The target is a BON domain-containing protein from Myxococcia.

Target sequence: MMHLDRPYEFDDDEARTRLRALADYWHAKHGIAATWTEDEVTLSGRVKGVKFEGRVQIGGGHVKAEVKAGFLAEKLGGRHYVQRKLDDYLDPAKTIEALQARVPR

Starting antibody Fv: VH: QVQLVESGGGVVQPGRSLRLSCAASGFLVDYFKMHWVRQAPGKGLEWVALIRPILEKKYYADSVKGRFTISRDNSKNTVYLQVNTLRAEDTALYYCARAAYRSARPRGIWFDYWGQGTLVTVSS VL: QSVLTQPPSVSAAPGQMVTISCSGSSSNIGRYGVSWYQHLPGTAPKLLIYDDSKRPSGIPDRFSGSKSGTSVTLGITGLQTGDEADYYCGTARKGHKRAVFGGGTKLTVL

All structures and outcomes here are computed predictions, with no experimental check.

The first variant, H:L28M/H:Y101L, is predicted to diminish binding sharply relative to the starting design, which remains the reference. (H: and L: mark the heavy and light chains, each numbered sequentially; unprefixed residues are the target's.) In the reference, H:L28 in CDR-H1 rests against Q100, while H:Y101 in CDR-H3 lies against D13, E14, T17 and I96 and hydrogen bonds to T17. The variant cannot be placed reliably on the target. Leucine has neither tyrosine's ring nor its hydroxyl, a plausible cause, though the methionine may contribute.

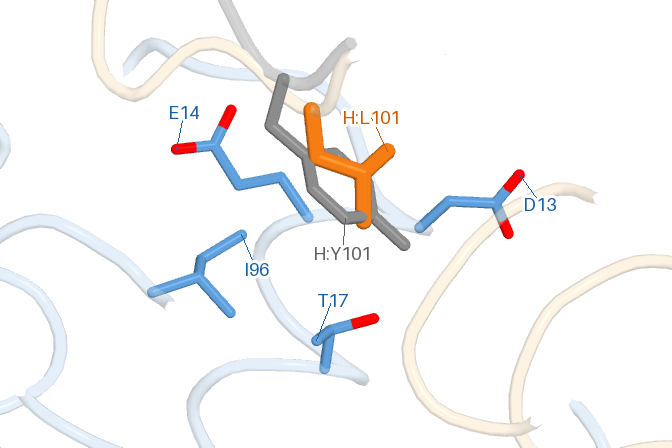
H:Y101L, with the old side chain in gray, the new one in orange and target residues D13, E14, T17 and I96 in blue. Each close-up shows one of several predicted models, with close polar atoms joined by dashes; some don't hold up in repeat predictions, and the text doesn't count them.

H:L28R/H:R52K is predicted to boost binding and becomes the reference. H:R28 keeps the contact with Q100 and adds a backbone hydrogen bond to it, despite sitting near the positive R20. In CDR-H2, H:K52 retains the salt bridge to D13, giving up the one to E38 but also escaping a close approach to R16. Elsewhere, H:D30 gains a backbone hydrogen bond to R20, H:F32 reaches E97, and H:Y31 loses its backbone hydrogen bond to T17. Better anchoring at Q100 or less repulsion from R16 could each explain the gain.

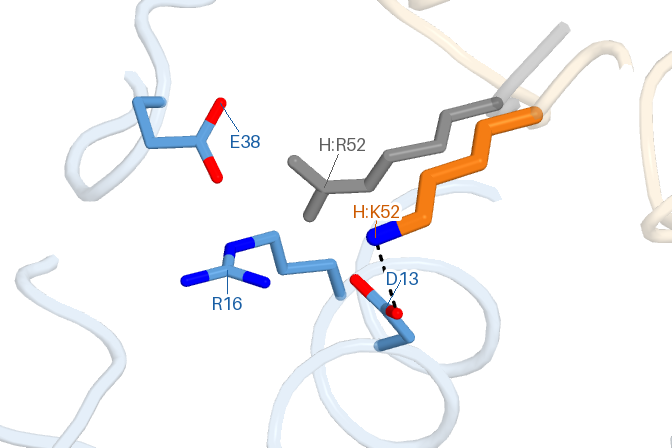
H:R52K beside target residues D13, R16 and E38.

With H:Y31W/H:Y101I, predicted binding is greatly diminished. H:Y31 in CDR-H1 normally nestles among T17, R20, A21, I96 and Q100 and hydrogen bonds to D24. Tryptophan is bulkier and lacks the hydroxyl, while isoleucine is a poor substitute for the ring of H:Y101 against E14, T17 and I96. No dependable complex emerges, and either substitution could be responsible.

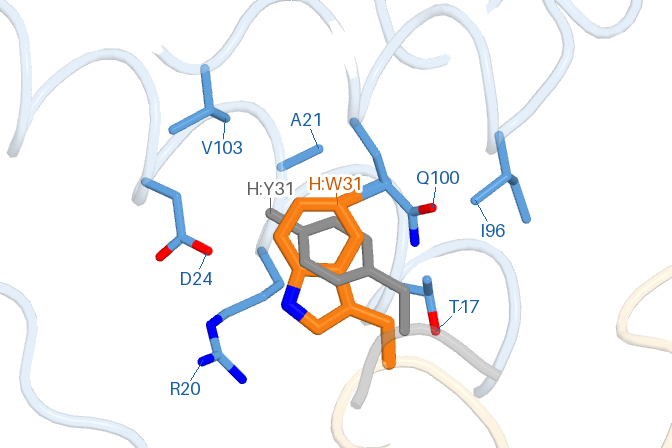
H:Y31W among target residues T17, R20, A21, D24, I96 and Q100.

Two CDR-H3 substitutions, H:R98S/H:S103N, are predicted to diminish binding severely. H:R98 forms a salt bridge with E97 in the reference, whereas H:S103 only grazes F10 and E14. The variant's binding mode is uncertain. Since a short, neutral serine cannot replace the charge pair, position 98 is the likelier cause, although it is not tested alone.

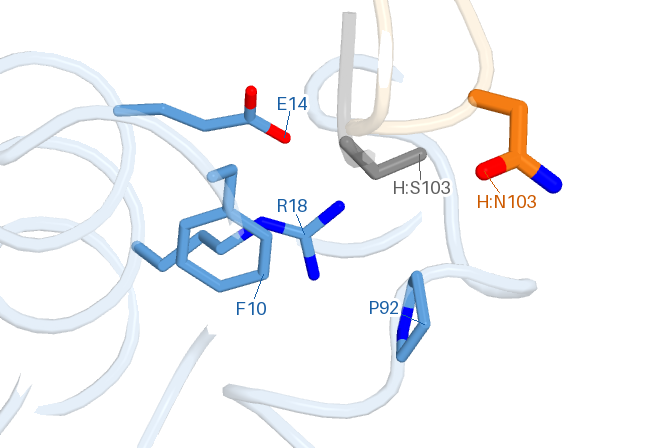
H:S103N near target residues F10, E14, R18 and P92, with the variant overlaid on the reference pose.

Next comes H:Y31Q/H:K52S, which is expected to diminish binding by a wide margin. Glutamine can form hydrogen bonds, but lacks the flat surface that H:Y31 presents to the helix carrying T17, R20 and A21. Serine removes the charge that pairs H:K52 with D13. Altering both loops leaves no trustworthy pose, and their effects cannot be separated.

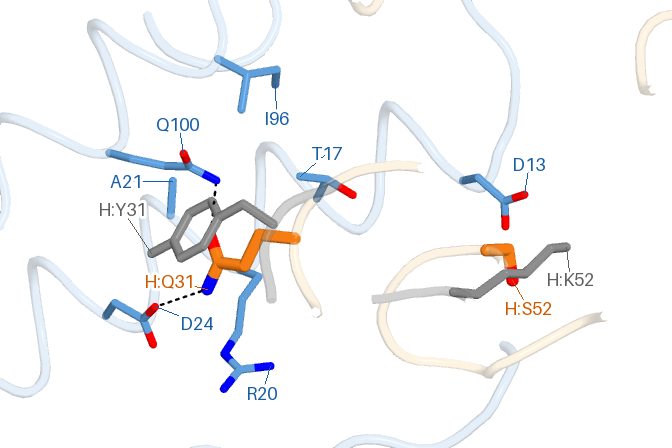
H:Y31Q/H:K52S with target residues D13, T17, R20, A21, D24, I96 and Q100.

H:A104R leaves predicted binding essentially unchanged, so it is not carried forward. This CDR-H3 alanine just brushes E9, and the arginine makes similarly faint contact with E9 and F10. An acidic neighbor might seem to invite a salt bridge, but none appears, perhaps because the position is too peripheral to hold a long, flexible side chain still.

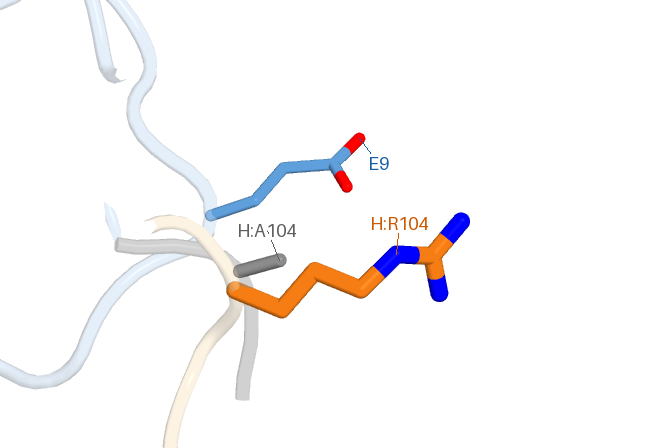
H:A104R next to target residue E9.

The single substitution H:F32I is predicted to diminish binding drastically. H:F32 in CDR-H1 leans on the helical residues I96 and E97, and with isoleucine the antibody has no well-defined placement. Hydrophobicity alone seems insufficient here: a shorter, beta-branched side chain probably cannot reproduce the reach and flat face of the ring.

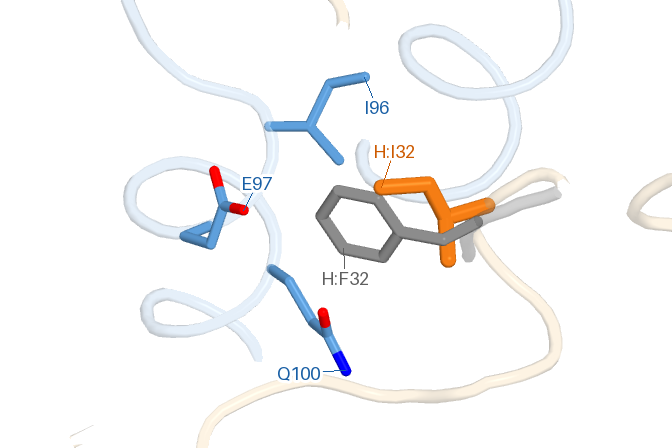
H:F32I facing target residues I96, E97 and Q100.

For H:R98T/H:P106A, the prediction is strongly diminished binding. Threonine cannot maintain the salt bridge from H:R98 to E97, and alanine replaces a proline that sits against D11 and may stiffen CDR-H3. The resulting complex is too uncertain to read. A second neutral replacement at position 98 strengthens the case for the salt bridge, though again another substitution comes with it.

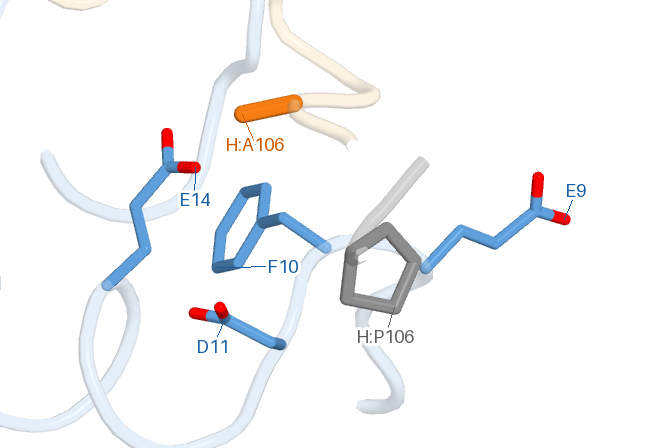
H:P106A near target residues E9, F10, D11 and E14, with the variant superimposed on the reference pose.

H:R28Y/H:D30H is predicted to diminish binding substantially. H:Y28 abandons the arginine's contacts with Q100, instead lying against the target's R105 and hydrogen bonding to it. H:H30 only skims R20 and D24, where aspartate makes a salt bridge and a backbone hydrogen bond to R20. H:Y31 also loses I96, H:K52 settles against D13, and H:D112 comes close to the like-charged E97. The new contacts apparently fail to make up for the disturbance across CDR-H1, but neither substitution can be singled out.

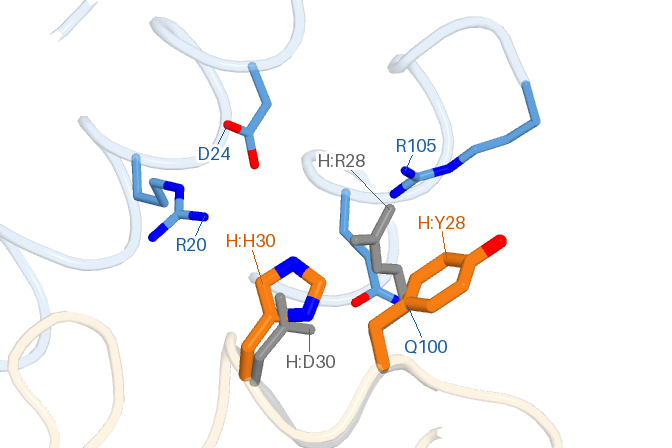
H:R28Y/H:D30H with target residues R20, D24, Q100 and R105.

Removing one carbon with H:I54V is predicted to boost binding, and this variant becomes the reference. The CDR-H2 valine touches the same R16, R20 and W36 as isoleucine. The differences lie elsewhere: H:R28 now rests on the target's R105, H:K52 fits against D13, and H:D112 approaches E97, which is unlikely to help. A smaller side chain may let the antibody seat more comfortably, though the local contacts do not explain the gain.

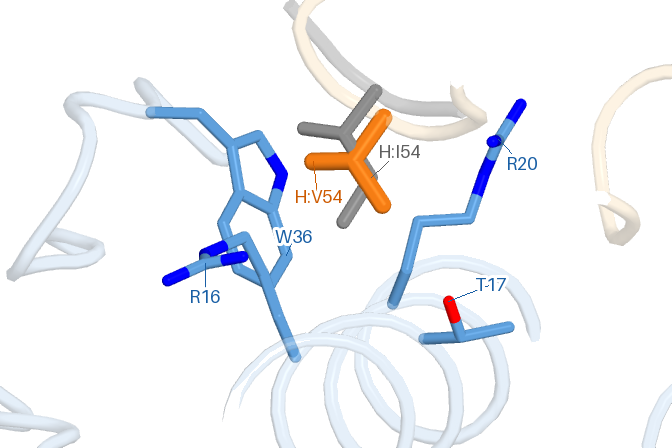
H:I54V alongside target residues R16, T17, R20 and W36.

Reversing a charge with H:R28E is predicted to diminish binding markedly. In the current reference, H:R28 contacts Q100 and the target's R105, with a backbone hydrogen bond to Q100 and a hydrogen bond to the backbone of V103. Glutamate keeps only the packing against Q100. Charge alone would suggest an acid beside R105, so arginine's reach and hydrogen bond donors probably matter more than the repulsion it incurs.

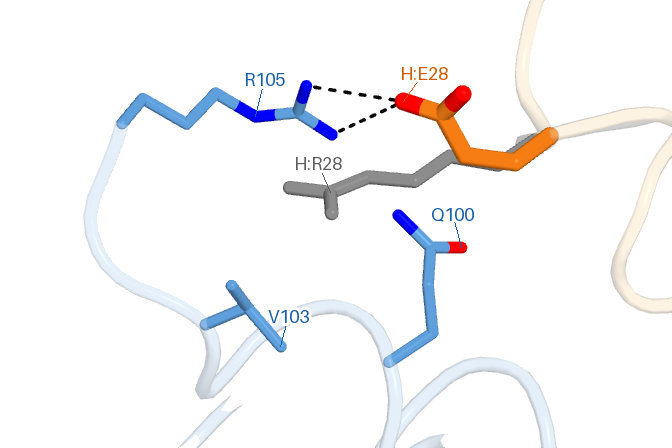
H:R28E with target residues Q100, V103 and R105.

H:V54W/H:Y101V greatly diminishes modelled binding. Tryptophan may crowd the spot that H:V54 occupies against R16, R20 and W36. Meanwhile, valine at position 101 offers little of tyrosine's surface for E14, T17 and I96, and no hydroxyl. With no reliable pose to inspect, overfilling one site and underfilling the other are both possible explanations.

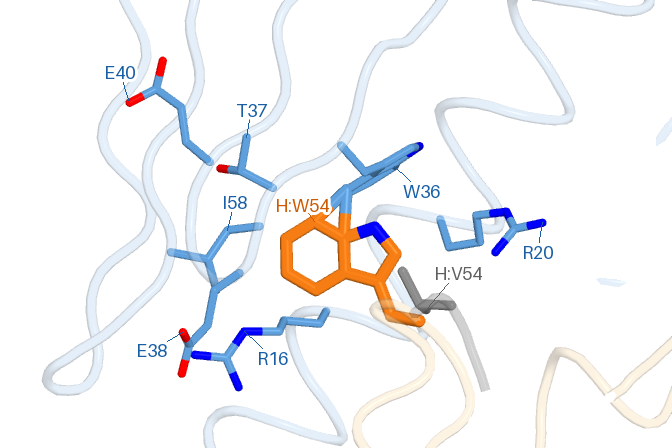
H:V54W amid target residues R16, R20, W36, T37 and E38.

Combining H:Y31R/H:P106G is predicted to diminish binding steeply. Arginine could in principle pair with D24, but it removes the ring of H:Y31 and brings positive charge near R20. H:P106 has no persistent target contact in this reference, although glycine could loosen its loop. The antibody finds no convincing placement, as with the earlier pairs that replace H:Y31.

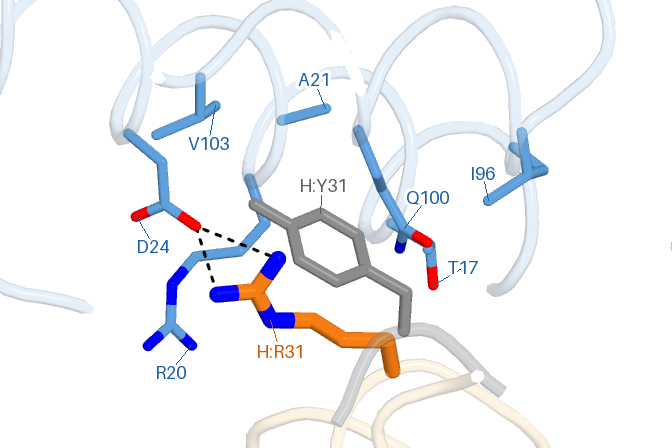
H:Y31R surrounded by target residues T17, R20, A21, D24, I96 and Q100.

The variant H:D30E/H:R105K is predicted to boost binding and takes over as the reference. H:D30 had a salt bridge and a backbone hydrogen bond to R20, and H:R105 in CDR-H3 lightly touched E9 and F10. Neither replacement holds a lasting contact with the target, so the contacts do not account for the improvement. Both substitutions preserve charge, and the result suggests that a direct salt bridge from position 30 is dispensable.

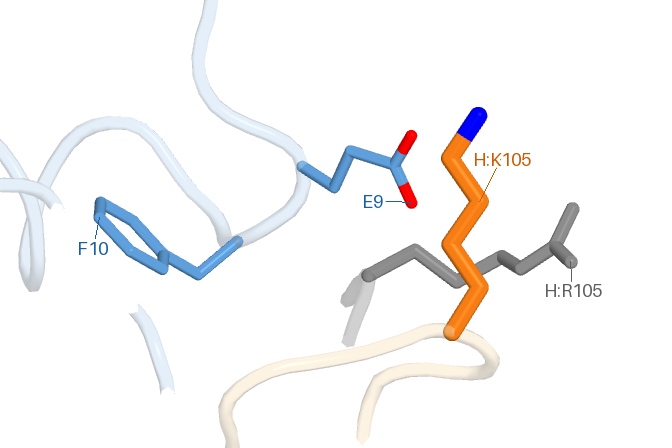
H:R105K near target residues E9 and F10.

H:A99Q/L:H96Q makes no appreciable difference to predicted binding, and the reference stays. These positions, in CDR-H3 and CDR-L3 respectively, do not consistently touch the target before or after substitution, which probably explains why glutamine is tolerated without adding anything.

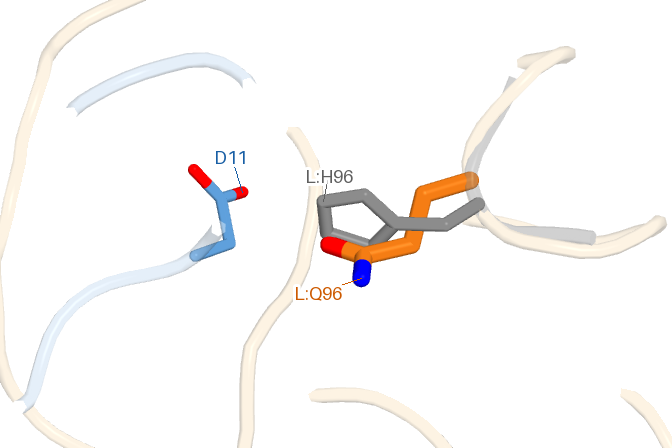
L:H96Q shown with target residue D11.

Binding is expected to diminish heavily with H:R28E/H:S103K. The reference's H:R28 lies along Q100, V103 and the target's R105, hydrogen bonding to Q100 and the V103 backbone, while H:S103 makes only glancing contact with F10 and E14. The variant has no clear bound arrangement. H:R28E was already damaging alone and may suffice to explain this, leaving the lysine's effect unknown.

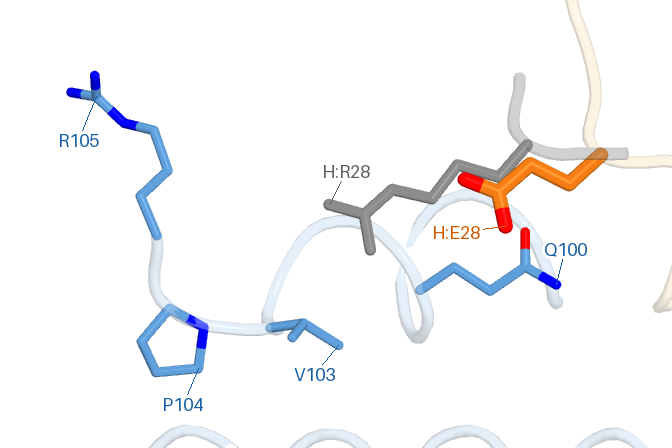
H:R28E beside target residues Q100, V103, P104 and R105.

H:V54F/H:R98H is predicted to diminish binding severely. H:V54 fits against R16, R20 and W36, now with a backbone hydrogen bond to R20, and a phenyl ring may be too large to preserve that fit. Histidine is shorter than arginine and mostly neutral, making it a poor partner for E97. The pose is unresolved, and both explanations agree with earlier variants without being isolated here.

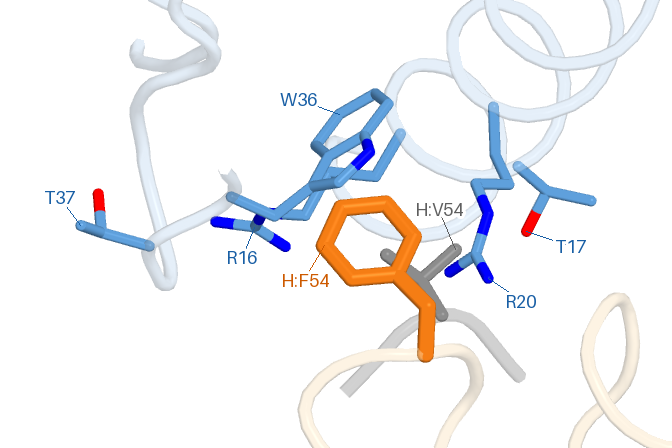
H:V54F with target residues R16, T17, R20, W36 and T37.

The best design overall carries H:L28R/H:D30E/H:R52K/H:I54V/H:R105K. Together these substitutions are predicted to boost binding greatly over the start, with a confidently modelled interface.

Final antibody Fv: VH: QVQLVESGGGVVQPGRSLRLSCAASGFRVEYFKMHWVRQAPGKGLEWVALIKPVLEKKYYADSVKGRFTISRDNSKNTVYLQVNTLRAEDTALYYCARAAYRSAKPRGIWFDYWGQGTLVTVSS VL: QSVLTQPPSVSAAPGQMVTISCSGSSSNIGRYGVSWYQHLPGTAPKLLIYDDSKRPSGIPDRFSGSKSGTSVTLGITGLQTGDEADYYCGTARKGHKRAVFGGGTKLTVL

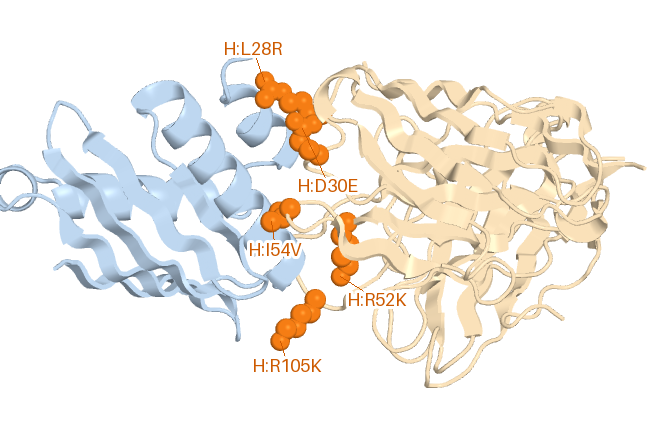
The whole final complex, with the target in pale blue, the antibody in pale orange and side chains that differ from the start as orange spheres.

For this target, the predictions favor a heavy-chain interface with aromatic residues against the helices: H:Y31 across T17, R20, A21 and Q100 with a hydrogen bond to D24, H:F32 on I96 and E97, and H:Y101 on E14, T17 and I96. The evidence is most direct for H:F32, since the tyrosines are replaced only in double substitutions. Position H:28 favors arginine, which can reach and hydrogen bond to Q100 and the V103 backbone. At H:54, a compact valine suits the surface formed by R16, R20 and W36, with H:L55 covering W36, T37 and E38 next door.

Around these, positive side chains meet the target's acids: H:K33 and H:K52 pair with D13, H:K57 with E38, and H:R98 with E97. The roles of H:K33, H:L55 and H:K57 rest on modelled contacts alone.

The predictions argue against trading the aromatics for aliphatic residues or placing an acid at H:28. More tentatively, they disfavor any replacement of H:Y31, large rings at H:54 and loss of the charge at H:98. Substitutions at the loosely engaged H:104, or at H:99 and L:96, bring no evident benefit.